# Editing a minibinder against a Wbl-type protein

The target is a 4Fe-4S Wbl-type domain-containing protein from Intrasporangiaceae.

Target sequence: MGIGIDEFLEKRVRDDERLGREALAKMPTEDSRLLEASDGRVSATGWRILRDAALKREMIFSHDDYLELPADGRPPVVECVTCRELYPCQSLRIAVAVYADHPTYNPAWRPFEPDTRAD

Starting binder: MNRQERREAIAYGLKEILKREAKAQGYKLNEIIVSHVRDPEEDDDIYIVRAPLINEKGEVREEVYTIIVP

Nothing here was measured: all structures and outcomes are computed predictions.

Step 1. Q: With I33Y and V34I in the binder's first strand, is predicted binding stronger or weaker? A: Much weaker, so the starting binder remains the working design. Ile33 rests against target Tyr66, and Val34 makes a backbone hydrogen bond with target Leu67. The variant cannot be placed reliably on the target. Extra bulk may disturb the strand pairing, but neither edit is tested alone.

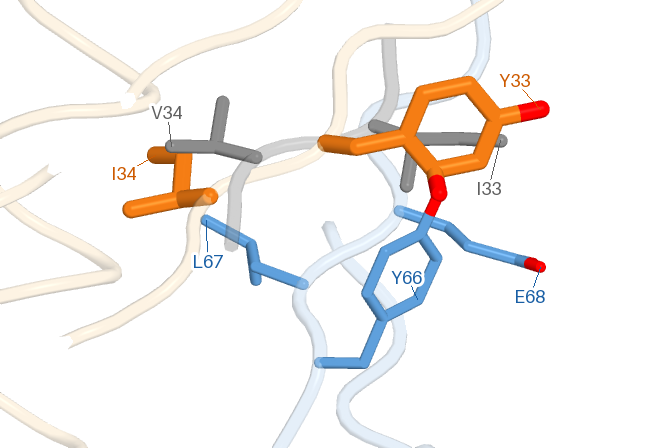
I33Y and V34I near target Tyr66, Leu67 and Glu68, with old side chains gray, new ones orange and target residues blue. The close-ups each come from a single predicted structure, whose polar contacts are dashed; only those that persist from model to model count as bonds in the text.

Step 2. Q: Is R3H, in the binder's first helix, predicted to help, hurt or be neutral? A: It hurts badly and is dropped. Arg3 forms salt bridges with target Asp6 and Asp65, whereas histidine yields no dependable complex. Shorter and mostly uncharged, it probably cannot engage this acidic patch.

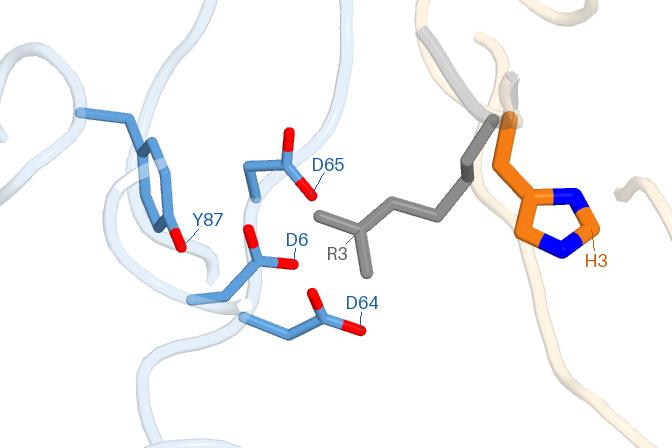
R3H laid onto the working design's pose, near target Asp6, Asp64, Asp65 and Tyr87.

Step 3. Q: Do E8F and R38W compromise predicted binding? A: No, it is about equal, and neither is kept. In the helix, Phe8 extends Glu8's contact with target Leu67 to Pro76 and Val78. In a binder loop, Arg38's salt bridges to target Asp6 and Asp64 give way to a tryptophan that only grazes the surface, while binder Arg3 gains a bridge to target Glu10. Gains and losses may cancel.

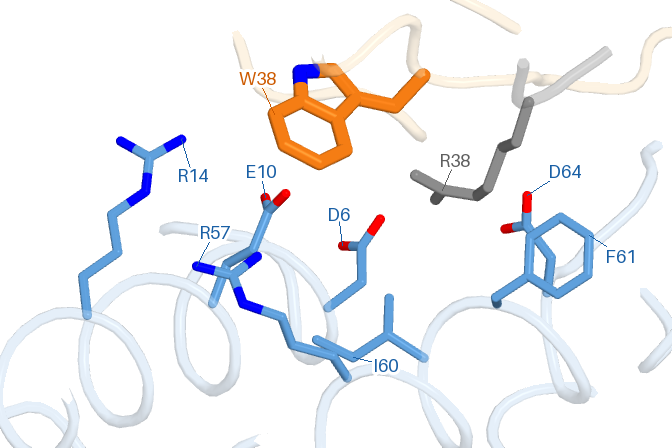
R38W among target Asp6, Glu10, Arg14, Arg57 and Asp64.

Step 4. Q: Which word fits predicted binding after the loop edits N30S and R38H: stronger or weaker? A: Weaker by far, and both are discarded. Asn30 hydrogen-bonds to target Ala71 through the backbone, and Arg38 pairs with target aspartates. The variant's placement is uncertain. Since serine offers the same backbone groups, lost charge is a plausible cause.

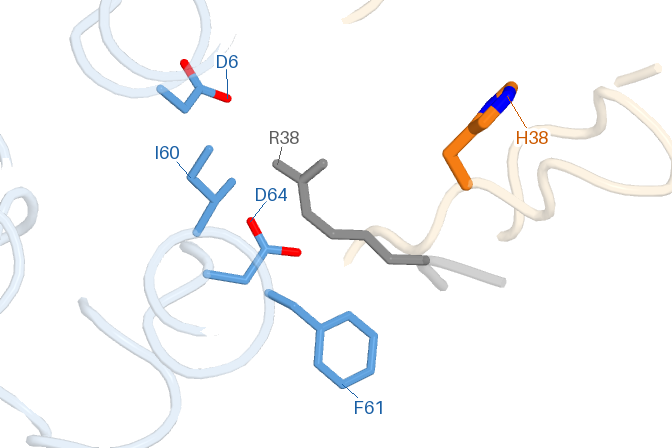
R38H laid onto the working design's pose, near target Asp6, Ile60, Phe61 and Asp64.

Step 5. Q: Rate the predicted effect of Y12E with R38Y: helps, hurts or neutral? A: Hurts, so the working design stands. The helix residue Tyr12 lies against target Leu69, and no trustworthy arrangement emerges for the variant. Putting a charge beside that leucine could be costly, as could removing binder Arg38's salt bridges.

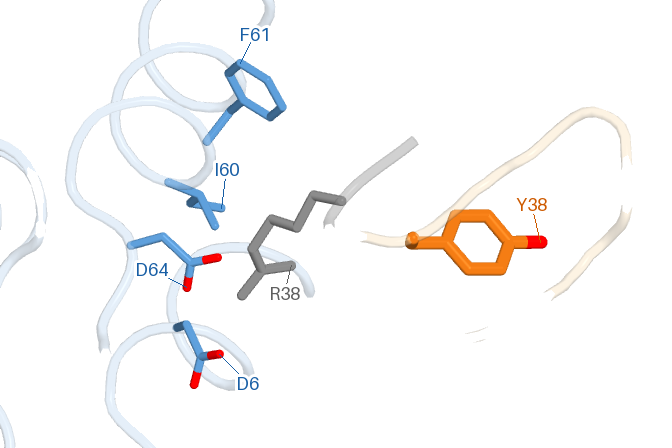
R38Y laid onto the working design's pose, near target Asp6, Ile60, Phe61 and Asp64.

Step 6. Q: Do the helix edits R3A and A11L compromise modelled binding? A: Yes, severely, and both are dropped. The new contacts cannot be read with confidence. Alanine cannot replace Arg3's salt bridges, and leucine may be too large where Ala11 meets target Leu69.

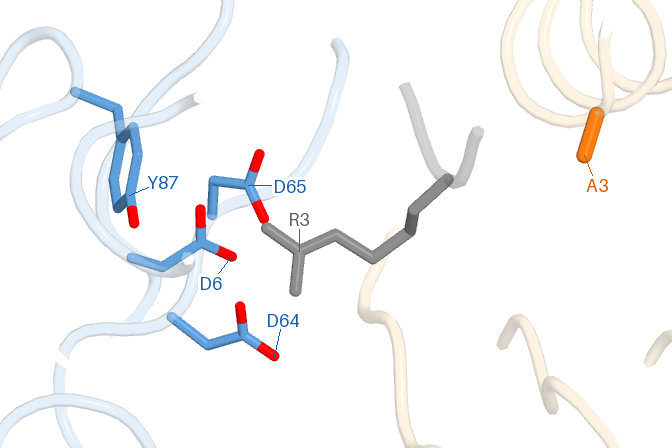
R3A laid onto the working design's pose, near target Asp6, Asp64, Asp65 and Tyr87.

Step 7. Q: Does R7K, in the same helix, make predicted binding stronger or weaker? A: Stronger, and it enters the working design. Like arginine, Lys7 bridges to target Asp65 and leans on Leu67. Elsewhere, binder Asn2 gains a hydrogen bond to the backbone of target Gly2, and binder Arg3 a salt bridge to target Glu7. Lysine may let the start of the helix settle more favorably, though its own contacts do not explain the gain.

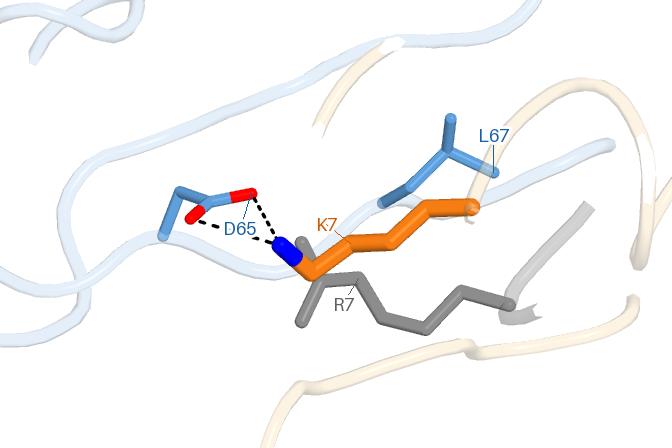
R7K beside target Asp65 and Leu67.

Step 8. Q: Are the helix edits E8Y and K15L expected to help, hurt or be neutral? A: They help, and both are kept. Tyr8 retains Glu8's contacts with target Leu67 and Pro76 and adds Val78. Leu15 covers target Leu69 and Ala71, where Lys15 touched Leu69. Uncharged side chains probably suit this nonpolar surface, but the credit cannot be divided.

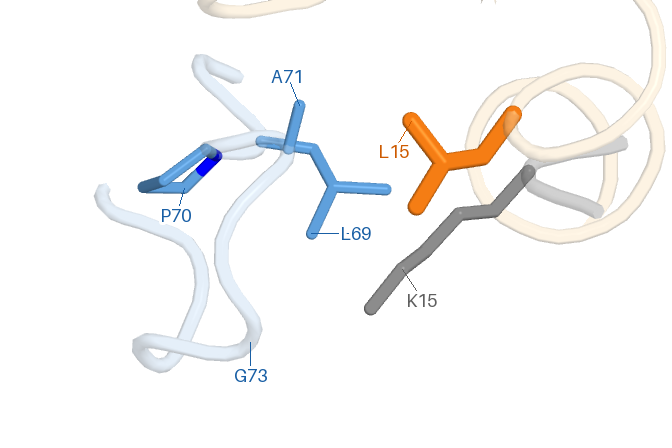
K15L beside target Leu69, Pro70, Ala71 and Gly73.

Step 9. Q: Do A11W in the helix and E31R in the strand compromise predicted binding? A: Yes, greatly, and neither is kept. Arg31 turns a like-charge encounter with target Glu68 into a salt bridge. However, Trp11 meets target Leu67 instead of Leu69, binder Lys7 loses target Asp65 and Leu67, and binder Arg3 loses target Glu10. The large ring may displace the helix, outweighing the new charge pair.

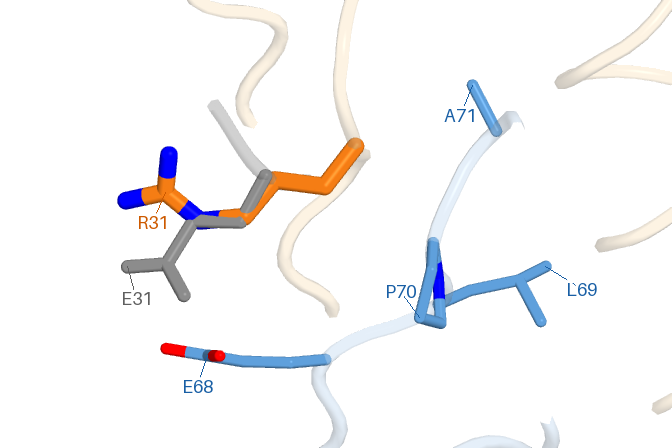
E31R beside target Glu68, Leu69, Pro70 and Ala71.

Step 10. Q: Is predicted binding stronger or weaker with L29N and V34Q? A: Much weaker, so both are discarded. Leu29, in a binder loop, only brushes target Ala71, while Val34 pairs with target Leu67. The variant finds no convincing position. Replacing strand-favoring valine with polar glutamine may loosen the pairing, though the loop edit could contribute.

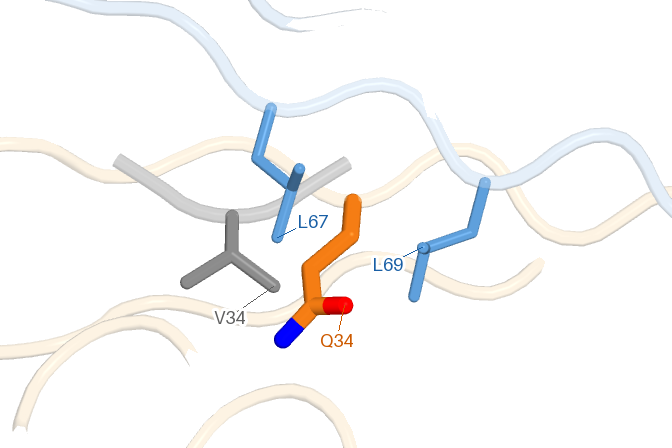
V34Q beside target Leu67 and Leu69.

Step 11. Q: Rate the computed effect of R3I with R38P: helps, hurts or neutral? A: Hurts, and the arginines stay. In the working design both bridge to target Asp6 and Glu10, and Arg38 also reaches target Asp64, Ile60 and Phe61. Neither replacement holds a lasting contact, which suggests that the acidic patch needs positive partners.

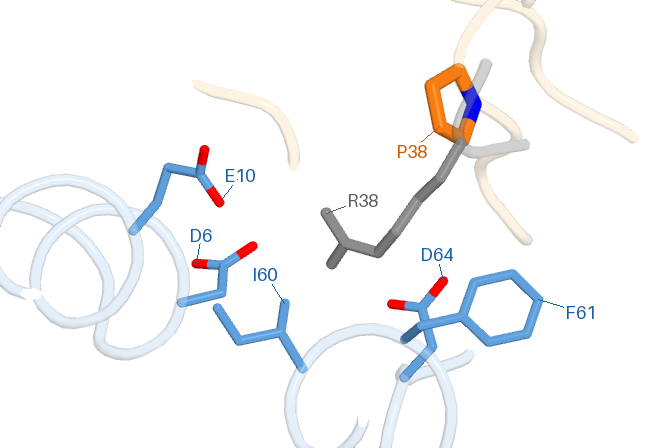
R38P among target Asp6, Glu10, Ile60, Phe61 and Asp64.

Step 12. Q: Do I32Q and R38Y compromise predicted binding? A: Yes, and both are dropped. In the strand, Gln32 preserves Ile32's backbone hydrogen bond with target Leu69, but Tyr38 retains none of Arg38's contacts. Binder Tyr12 and Leu15 also lose some packing. The missing salt bridges are a likely factor, although I32Q is not cleared.

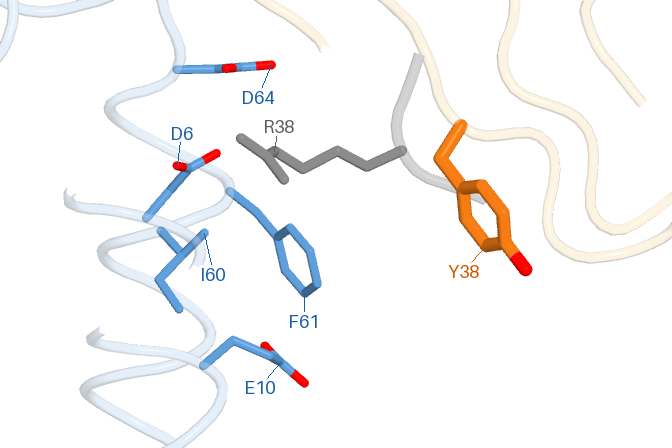
R38Y among target Asp6, Glu10, Ile60, Phe61 and Asp64.

Step 13. Q: Do the helix edits R3K and K19F make modelled binding stronger or weaker? A: Weaker, so the working design stands. Lys3 keeps the bridge to target Asp6 but misses Glu10, perhaps for lack of arginine's reach. Phe19 gives up Lys19's packing and hydrogen bond with target Ala71, and binder Arg38 loses its bridge to target Asp6. Either edit could be responsible.

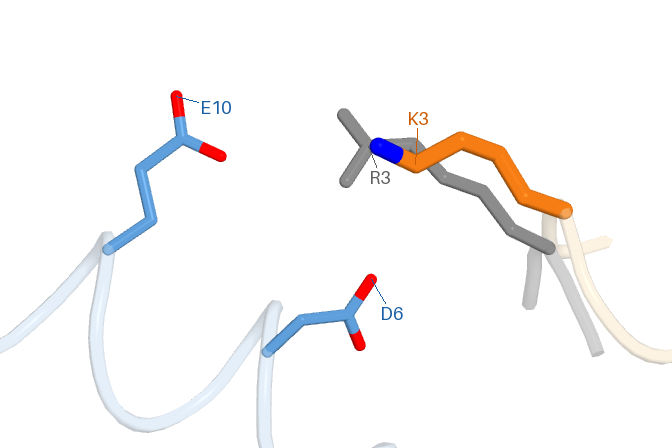
R3K beside target Asp6 and Glu10.

Step 14. Q: Is Y12F predicted to help, hurt or be neutral? A: It is roughly neutral and is not adopted. Phe12 sits against target Leu69 and Pro76 just as tyrosine does, so the hydroxyl appears to add little.

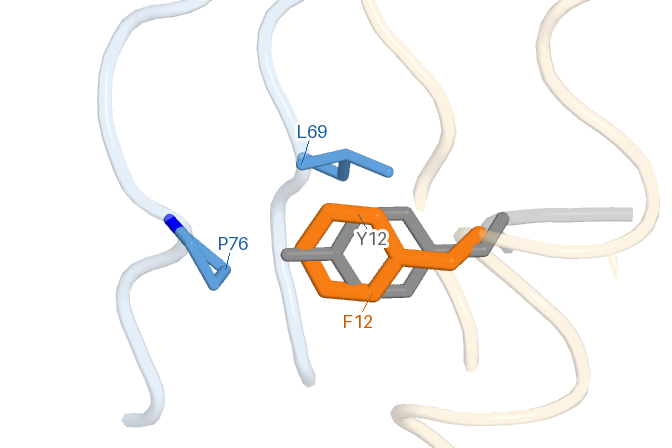
Y12F beside target Leu69 and Pro76.

Step 15. Q: Do A11V and V34F compromise expected binding? A: Yes, severely, and neither is kept. Ala11 touches target Leu69 and Val34 pairs with target Leu67, but enlarging both leaves no reliable complex to inspect. Tight space would fit every edit so far at these positions, although each came with a second change.

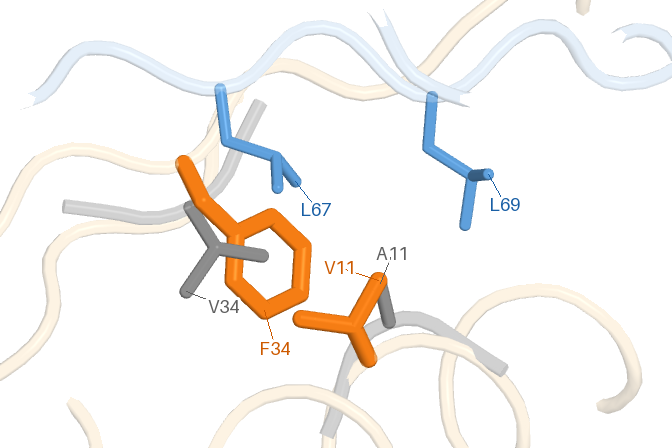
A11V and V34F beside target Leu67 and Leu69.

Step 16. Q: Is predicted binding stronger or weaker with K7R and Y12L? A: Neither; it is about equal, and the working design stands. Arg7 keeps lysine's contacts with target Asp65 and Leu67. Leu12 holds target Leu69 but loses Pro76, and binder Tyr8 and Ala11 lose packing while Val34 gains some. The contacts do not explain why reversing step 7 costs so little here.

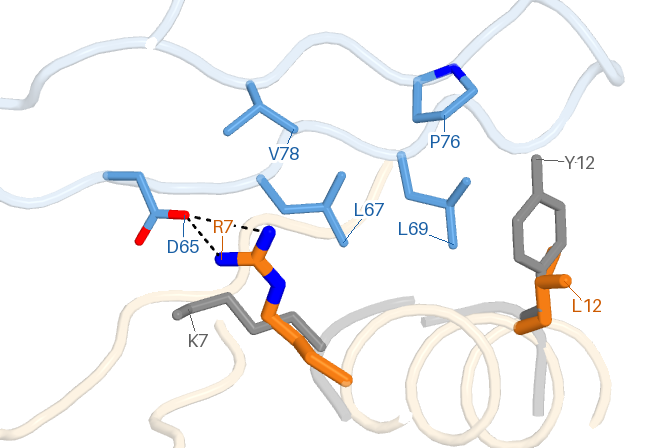
K7R and Y12L near target Asp65, Leu67, Leu69, Pro76 and Val78.

Step 17. Q: Rate the predicted effect of Y8M with N30T: helps, hurts or neutral? A: Helps, and both are kept. Met8 touches target Leu67 and Pro76 but gives up Val78, while Thr30 preserves the backbone bond to target Ala71. Binder Gln4, Leu29 and His36 gain contacts with target Asp65, Ala71 and Asp64, respectively, though binder Leu15 and Lys19 lose some. The benefit may come from a small resettling of the interface, and neither edit can claim it alone.

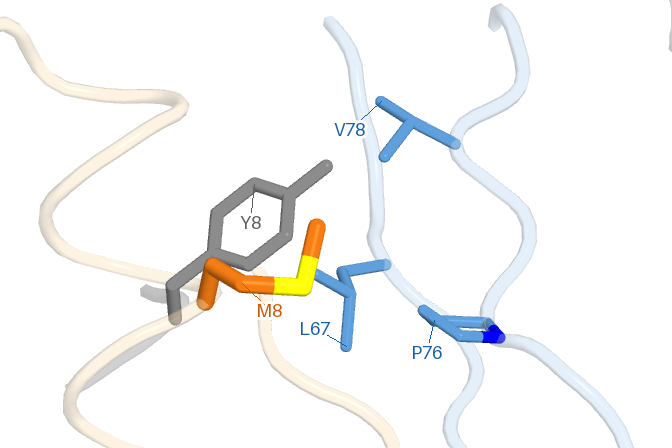
Y8M beside target Leu67, Pro76 and Val78.

The best design is the one from step 17, carrying R7K, E8M, K15L and N30T relative to the start. It is predicted to bind far better than the starting binder, with a confidently modelled interface.

Final binder: MNRQERKMAIAYGLLEILKREAKAQGYKLTEIIVSHVRDPEEDDDIYIVRAPLINEKGEVREEVYTIIVP

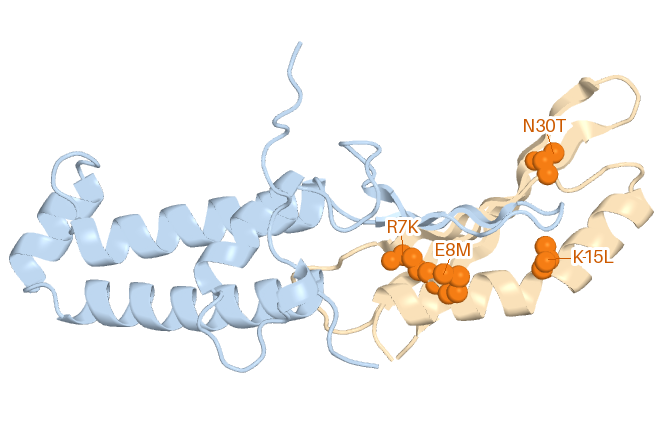
The final complex, with the target pale blue, the binder pale orange and side chains that differ from the start as orange spheres.

Against this target, the predictions favor positive side chains facing the acidic patch: binder Arg3 and Arg38 at target Asp6 and Glu10, with Arg38 also reaching Asp64, and binder Lys7 at target Asp65. Over target Leu67, Leu69, Ala71 and Pro76, they favor a largely nonpolar binder helix face, with Met8, a small Ala11, tyrosine or phenylalanine at position 12, and Leu15. Binder Thr30, Ile32 and Val34 supply backbone pairing to target Ala71, Leu69 and Leu67, while binder Ile33 covers target Tyr66.

The predictions disfavor replacing binder Arg3, enlarging Ala11, making Val34 bulkier or polar, and putting a negative charge at position 12. Removing Arg38 is tolerated only as R38W alongside E8F. Most of these cautions rest on paired edits, so the clearest is to keep arginine at position 3.